# A minibinder at the sheet edge of an archaeal Sm protein

The target, an archaeal Sm domain-containing protein: MSSEWNVENEHDNRGFEMLNKYIGALVEVRTADGKVLQGRLIDFDPEYFNILLRDVTTSDGRRAPVALISGAAISYILFIGPPEKEEELEEKVMRLLIKDPDLDPETIAKLCNAKVERVNEIILKLRKRGLLPRSHDK

The starting design, a 63-residue minibinder: NPSENKPSIVFIYPDDDYYYLEIIDSSGDTYGVFVSKAKLESIKNPKELAEFAQELYLELKKQ

Backbone model:
């Protein structure tokens, strides 16, 4: 059973509390082998610190829509840009639809405290980029 | 096991019919694999994704 929506149980640890505040932030991650990646923080695993980034670039010039970085491989994480309201909303919408692809935009808007029109724009943007799972009704 | 290689980074490239995963291990070696949309989209969090990537990695190394 997933506990992502049970913030108190999953994120009561002080270290995890910090990462949760930075969903949507621009981060730089250095791995143990010396690679450096930048991207927007989508989600993380509070148990093992696996992190999920979108719009990723690397120091060697690679670009990828999404990257998962093993927590065991992380040397450091730098928070180089705070979440903007727009980026935070986009990541929340993406997380919700990854967990439940059949959520309708009105429900997502309530959960995110956002306008339905804005949520619809974000869903279209994320689908164009191939970042959302398939919905039954889509 | 300090000498055992394991996935460190997984780049994920969505496509119309599949996802392409590029798994980089702790030694820097790269392994590519196509994964069905249904399988990858059933994975709902980074912990499960990391577990799946580990399974794929071990299978790819057997080849």
């Amino acid at each position: 059973m997933s506990s992502e929506w049970n913030v108190e149980n999953e994120h009561d640890n002080r270290g995890f509390e910090m990462l949760n505040k930075y969903i949507g932030a621009l981060v730089e991650v250095r791995t143990a082998d010396g690679k450096v990646l930048q991207g927007r923080l989508i989600d993380f695993d509070p148990e093992y610190f696996n992190i999920l980034l979108r719009d990723v670039t690397t120091s060697d010039g690679r670009r990828a829509p999404v990257a998962l970085i093993s927590g065991a491989a992380i040397s450091y994480i730098l928070f180089i840009g705070p979440p903007e309201k727009e980026e935070e909303l986009e990541e929340k919408v993406m997380r919700l639809l990854i967990k439940d692809p059949d959520l309708d935009p009105e429900t997502i808007a309530k959960l995110c405290n956002a306008k339905v029109e804005r949520v619809n724009e974000i869903i279209l943007k994320l689908r164009k980029r191939g970042l959302l799972p398939r919905s039954h009704d889509k | 096991n300090p000498s055992e290689n394991k996935p460190s980074i997984v780049f994920i490239y969505p496509d119309d019919d599949y996802y392409y995963l590029e798994i980089i291990d702790s030694s820097g070696d790269t392994y590519g694999v196509f994964v069905s949309k249904a399988k990858l989209e059933s994975i709902k969090n980074p912990k499960e994704l990391a577990e799946f990537a580990q399974e794929l990695y071990l299978e790819l190394k057997k080849q």

The binder's first strand pairs with a target strand, through backbone hydrogen bonds from S8, V10 and I12 to target S70, L68 and V66. Its second helix rests beside target D43 to N50 and also touches target L68. All structures and binding effects here are computed, and none has been measured.

Each variant is compared with the reference, the best design up to that point. Substitutions always refer to the binder.

## The binder's sheet and loops

We begin with I9->L/I12->T/E22->Y. In the first strand, I9 lies against target T31 and L37, and I12 against V66; in the second, E22 forms a salt bridge with target R62. The variant scores far below the reference and has no reliable pose. Nonpolar packing and a charge pair are disturbed together, so their effects cannot be separated.

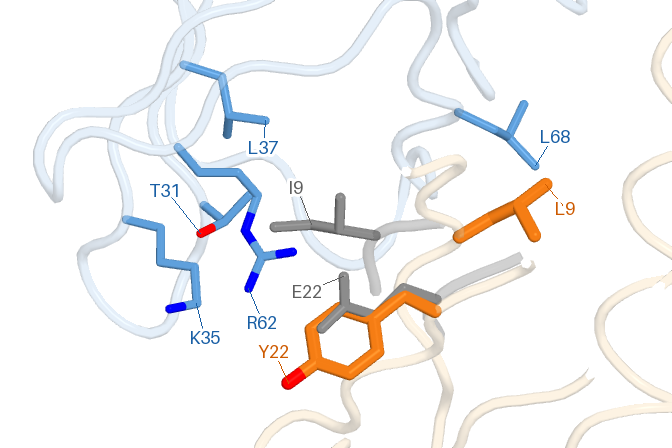
I9->L and E22->Y laid onto the reference pose near target T31, L37 and R62, with old side chains gray, new ones orange and target residues blue. Only one of the repeated predictions is pictured each time, with dashes for its possible hydrogen bonds; the text counts only contacts that most of the models share.

S3->D changes a loop residue with no lasting target contact. Predicted affinity is essentially unchanged. The aspartate finds no partner either.

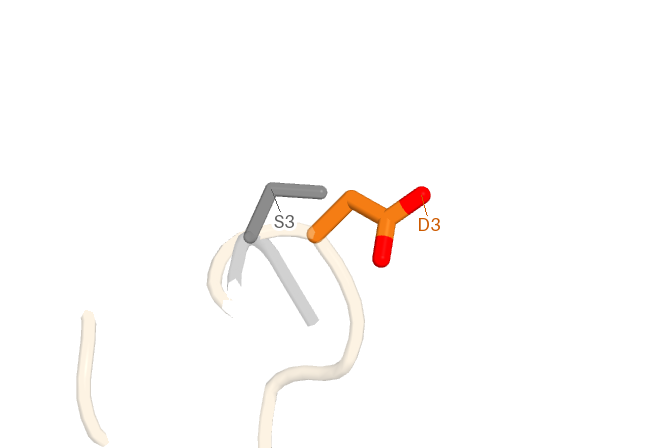
S3->D, with no target residue near enough to draw.

T30->E alters a third-strand residue that also has no stable contact. The modelled interaction stays about as strong, although E30 forms a salt bridge with target R62. Perhaps a second carboxylate adds little while E22 already serves that arginine.

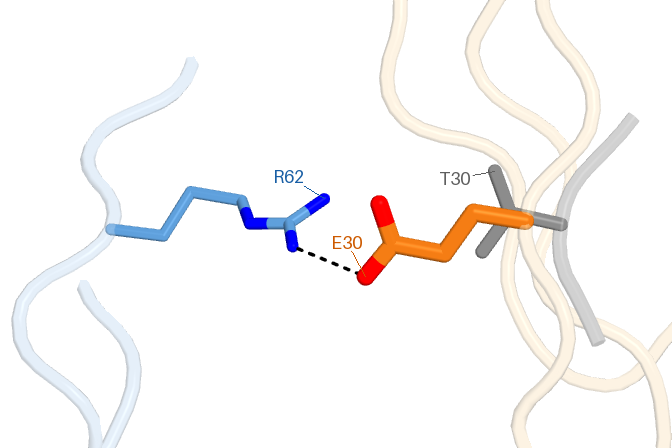
T30->E beside target R62.

Next comes Y13->F/E22->K/E41->V. Y13 hydrogen-bonds to target R62 and covers A64 and P65, E22 pairs with R62, and E41, in the first helix, grazes target P133. Predicted affinity decreases. F13 keeps the packing without the hydrogen bond, K22 hardly reaches R62, and V41 meets target P101. Exchanging the arginine's polar partners for a nearby positive charge is a plausible cause.

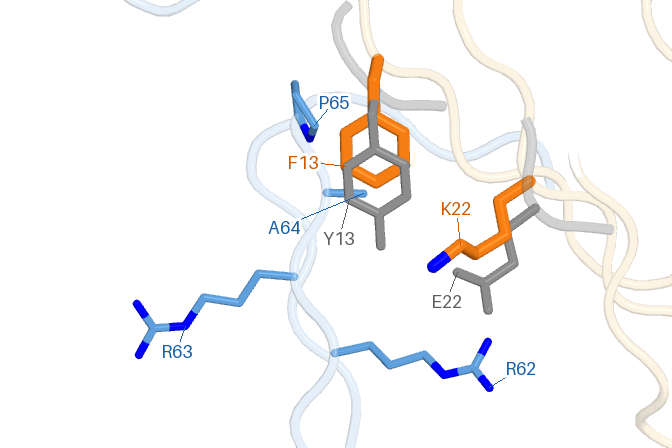
Y13->F and E22->K with target R62, R63, A64 and P65.

I9->V/E22->L/S26->D replaces the isoleucine on target T31 and L37, the partner of target R62, and a loop serine without steady contacts. This is a much poorer predicted binder, with no dependable placement. Shorter packing and an unpaired arginine may both contribute.

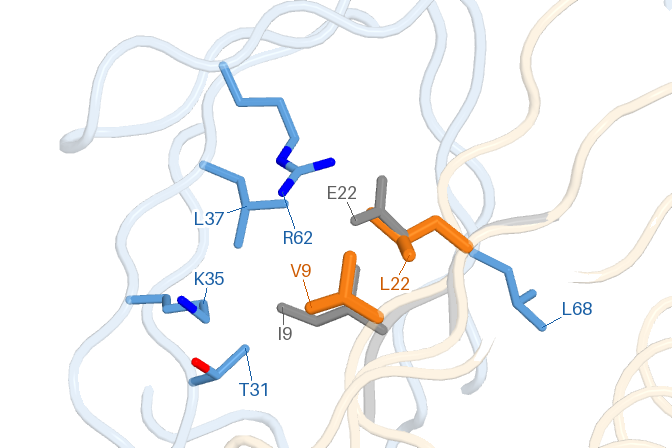
I9->V and E22->L laid onto the reference pose near target T31, L37 and R62.

## The second helix and the first strand

K62->A replaces a lysine near the end of the binder's second helix that makes no regular contact with the target. Predicted affinity increases, and the variant becomes the reference. A62 has no target partner either, so contacts do not explain the gain.

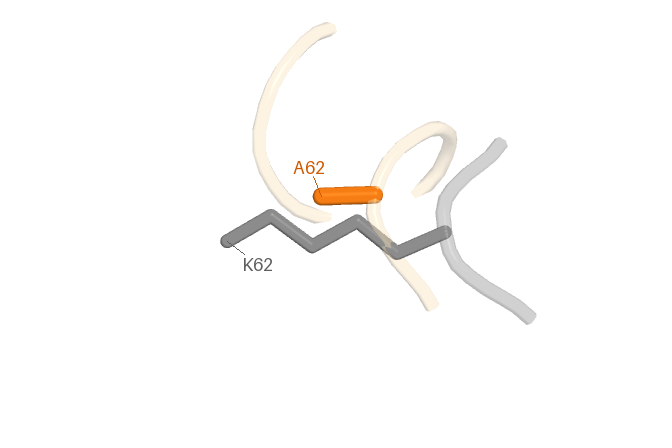
K62->A, with no target residue close enough to show.

L49->F enlarges the second-helix residue that rests on target L68. The modelled interaction gets weaker. F49 keeps L68 and also reaches target L52, but the rigid ring may fit this space less well than leucine. Touching more of the target need not mean a better fit.

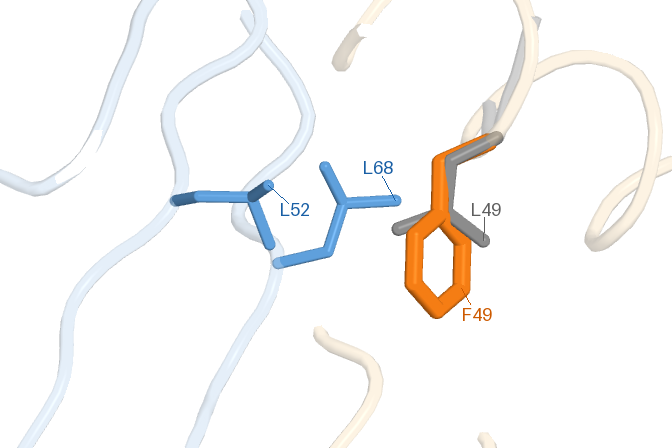
L49->F with target L52 and L68.

In P14->L/Y19->I/P46->Y, the first-strand proline lies on target P65, the second-strand tyrosine has no firm contact, and the second-helix proline sits against target D43, F44 and N50. Predicted affinity drops steeply, and the pose is uncertain. Bulkier residues at either proline could disrupt close packing, though neither change is isolated here.

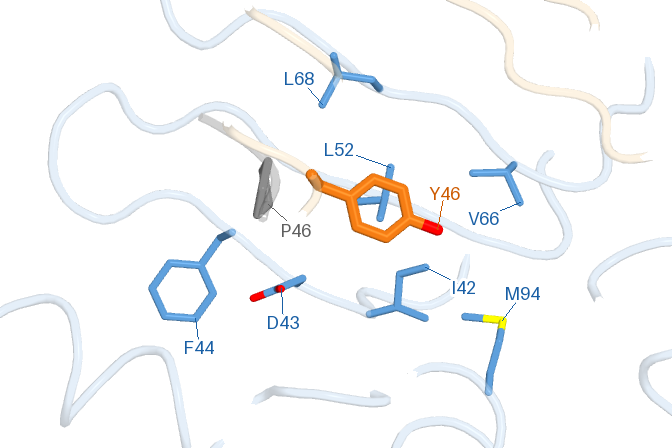
P46->Y laid onto the reference pose near target D43, F44, L52 and L68.

Consider Y13->W/K47->F/A50->S. Y13 covers target A64 and P65; K47 lies along target D45 and Y48 and pairs with E47; A50 brushes target N50 and L68. The variant scores below the reference. W13 and F47 keep the packing, and S50 gains a hydrogen bond to N50, but the salt bridge is gone. An acidic patch probably suits lysine better than phenylalanine.

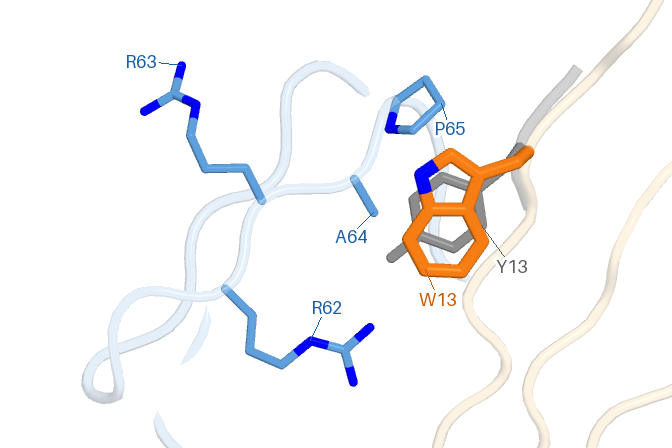
Y13->W with target R62, R63, A64 and P65.

F11->L changes the first-strand ring nestled among target L37, T58, R62, A64 and A67. The result is a poorer predicted binder. Leucine retains only R62 and A64, suggesting that it is too small to span this largely nonpolar hollow.

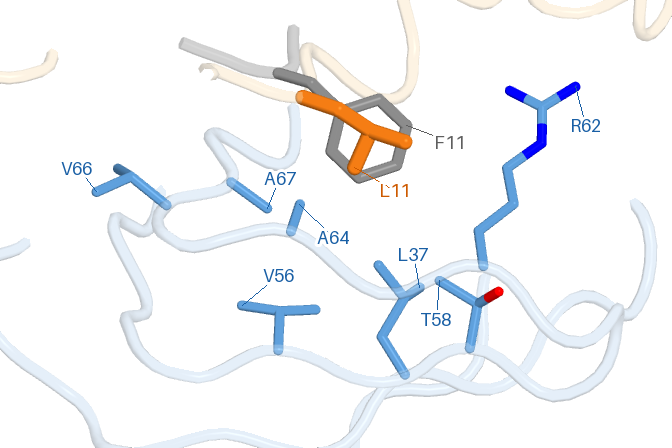
F11->L among target L37, T58, R62, A64 and A67.

F11->L/P46->E/K47->S combines that substitution with changes to the proline on target D43, F44 and N50 and the lysine paired with target E47. The modelled interaction gets far weaker, and no trustworthy pose emerges. The loss exceeds that of F11->L alone, implicating the helix substitutions, which add a negative charge and remove a positive one beside an acidic surface.

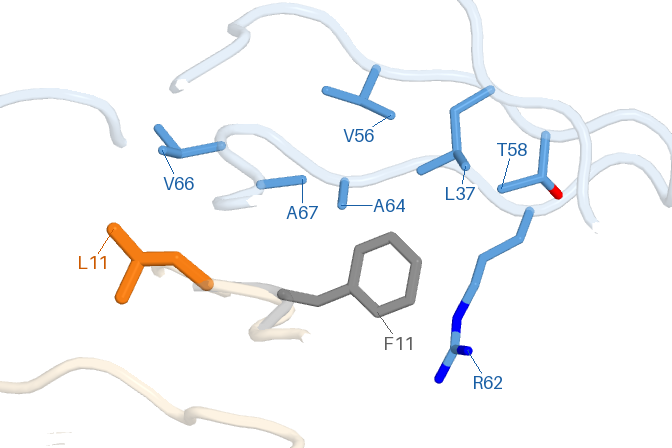
F11->L laid onto the reference pose among target L37, T58, R62, A64 and A67.

P46->H alters only the proline against target D43, F44 and N50. Predicted affinity decreases sharply, leaving the binder without a reliable position. Proline is compact and suits the start of a helix, so both its fit and its backbone constraint may matter. Either would be consistent with the tyrosine and glutamate variants.

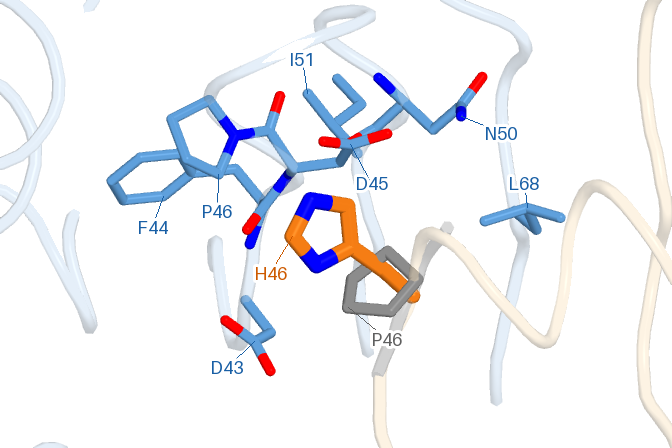
P46->H laid onto the reference pose near target D43, F44, D45 and N50.

## Around target R62

Y18->N/E22->L/T30->E replaces the salt-bridge partner of target R62 and two strand residues without steady contacts. It scores above the reference and takes its place, carrying K62->A forward. E30 now pairs with R62, L22 only skims it, and N18 has no stable partner. Binder Y13 also gains a hydrogen bond to the backbone of target R63.

Since T30->E alone made little difference, the gain may come from the combination or from the other substitutions. Earlier variants that removed E22 offered R62 no replacement carboxylate, which may partly explain their losses.

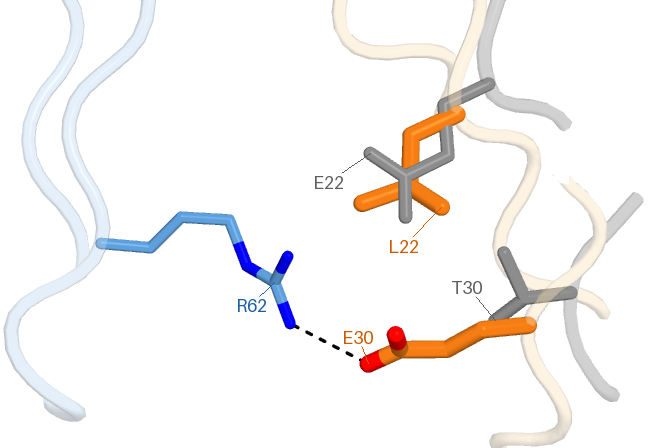
E22->L and T30->E beside target R62.

E30->Q removes the charge from the glutamate paired with target R62 while keeping nearly the same shape. Predicted affinity decreases. Glutamine makes only marginal contact with the arginine, supporting the inference that the charge itself matters.

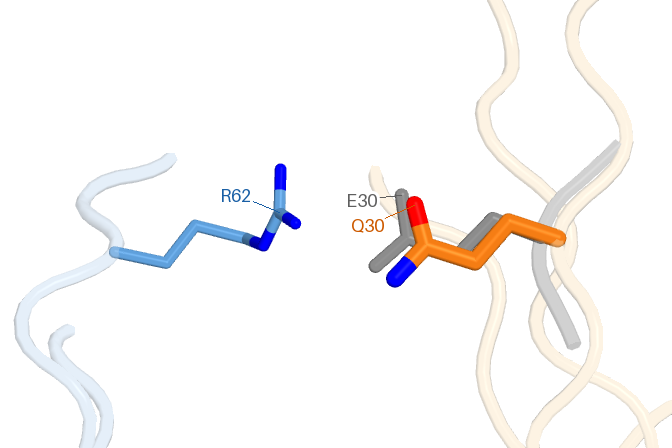
E30->Q beside target R62.

## The hydrophobic contacts and the strand pairing

F11->E/E41->L/L49->Y changes the ring in the target's L37 hollow, a glutamate now resting on target P133, and the leucine on target L68. The variant is a far poorer predicted binder, and its placement is unresolved. Burying a charge at position 11 is probably costly, and tyrosine at 49 may share phenylalanine's awkward fit.

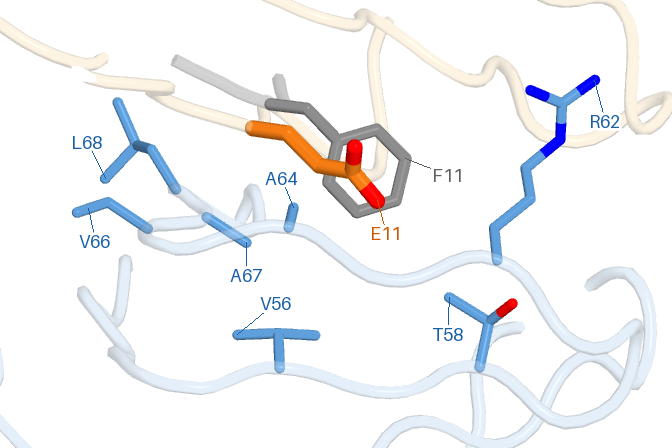
F11->E laid onto the reference pose near target T58, R62, A64 and A67.

In Y19->A/L49->V/A50->S, the original tyrosine lightly touches target G130 and L132, the leucine lies on target L68, and the alanine just reaches target N50 and L68. The modelled interaction gets much weaker. A19 loses its light contacts, V49 still meets L68, S50 remains marginal, and binder P46 now touches target L52. These small changes do not explain so large a loss. Smaller side chains might loosen the binder's own packing, and valine is poorly suited to helices.

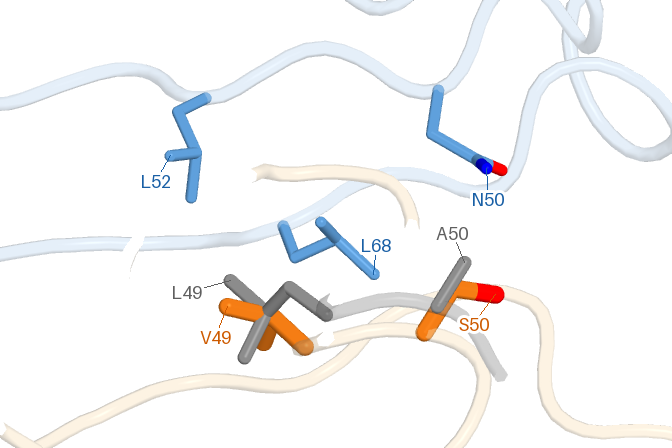
L49->V and A50->S with target N50, L52 and L68.

S8->L/E30->V/G32->A changes the serine whose backbone pairs with target S70, the partner of target R62, and a third-strand glycine without steady contacts. Predicted affinity falls substantially. L8 keeps the pairing and adds a backbone hydrogen bond to S70, but neither V30 nor A32 engages the target. The pose shifts, separating binder I9 from target L37 and binder P46 from target N50. The lost salt bridge and displaced packing probably both contribute.

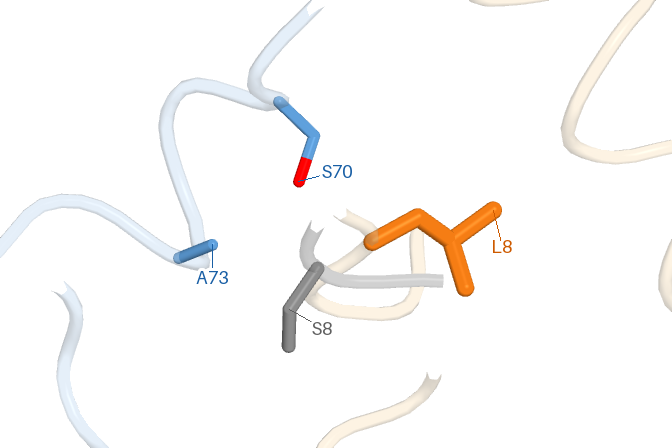
S8->L with target S70 and A73.

## The interface as a whole

The best design carries Y18->N/E22->L/T30->E/K62->A. It scores far above the starting design, and its interface is predicted with confidence.

Its sequence: NPSENKPSIVFIYPDDDNYYLLIIDSSGDEYGVFVSKAKLESIKNPKELAEFAQELYLELKAQ

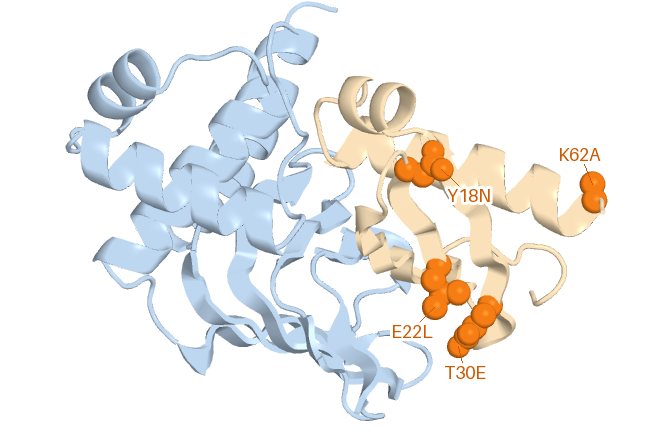
The final complex, with the target pale blue, the binder pale orange and side chains that differ from the start as orange spheres.

The predictions favor a binder strand whose backbone, at positions 8, 10 and 12, pairs with target S70, L68 and V66. A large nonpolar ring at 11 fills the hollow between target L37 and A67. The best design also keeps I9, V10 and I12 for hydrophobic packing, and Y13 and P14 over target P65, although none of these was changed alone.

Target R62 appears to want an acidic partner, supplied by E30 beside a neutral L22. On the second helix, the models favor proline at 46 against target F44 and leucine at 49 on target L68. With less direct evidence, they also favor lysine at 47 beside target D45 and E47.

The changes to avoid, on these predictions, are shrinking or charging position 11, replacing P46, putting an aromatic ring at 49, and leaving target R62 without a carboxylate.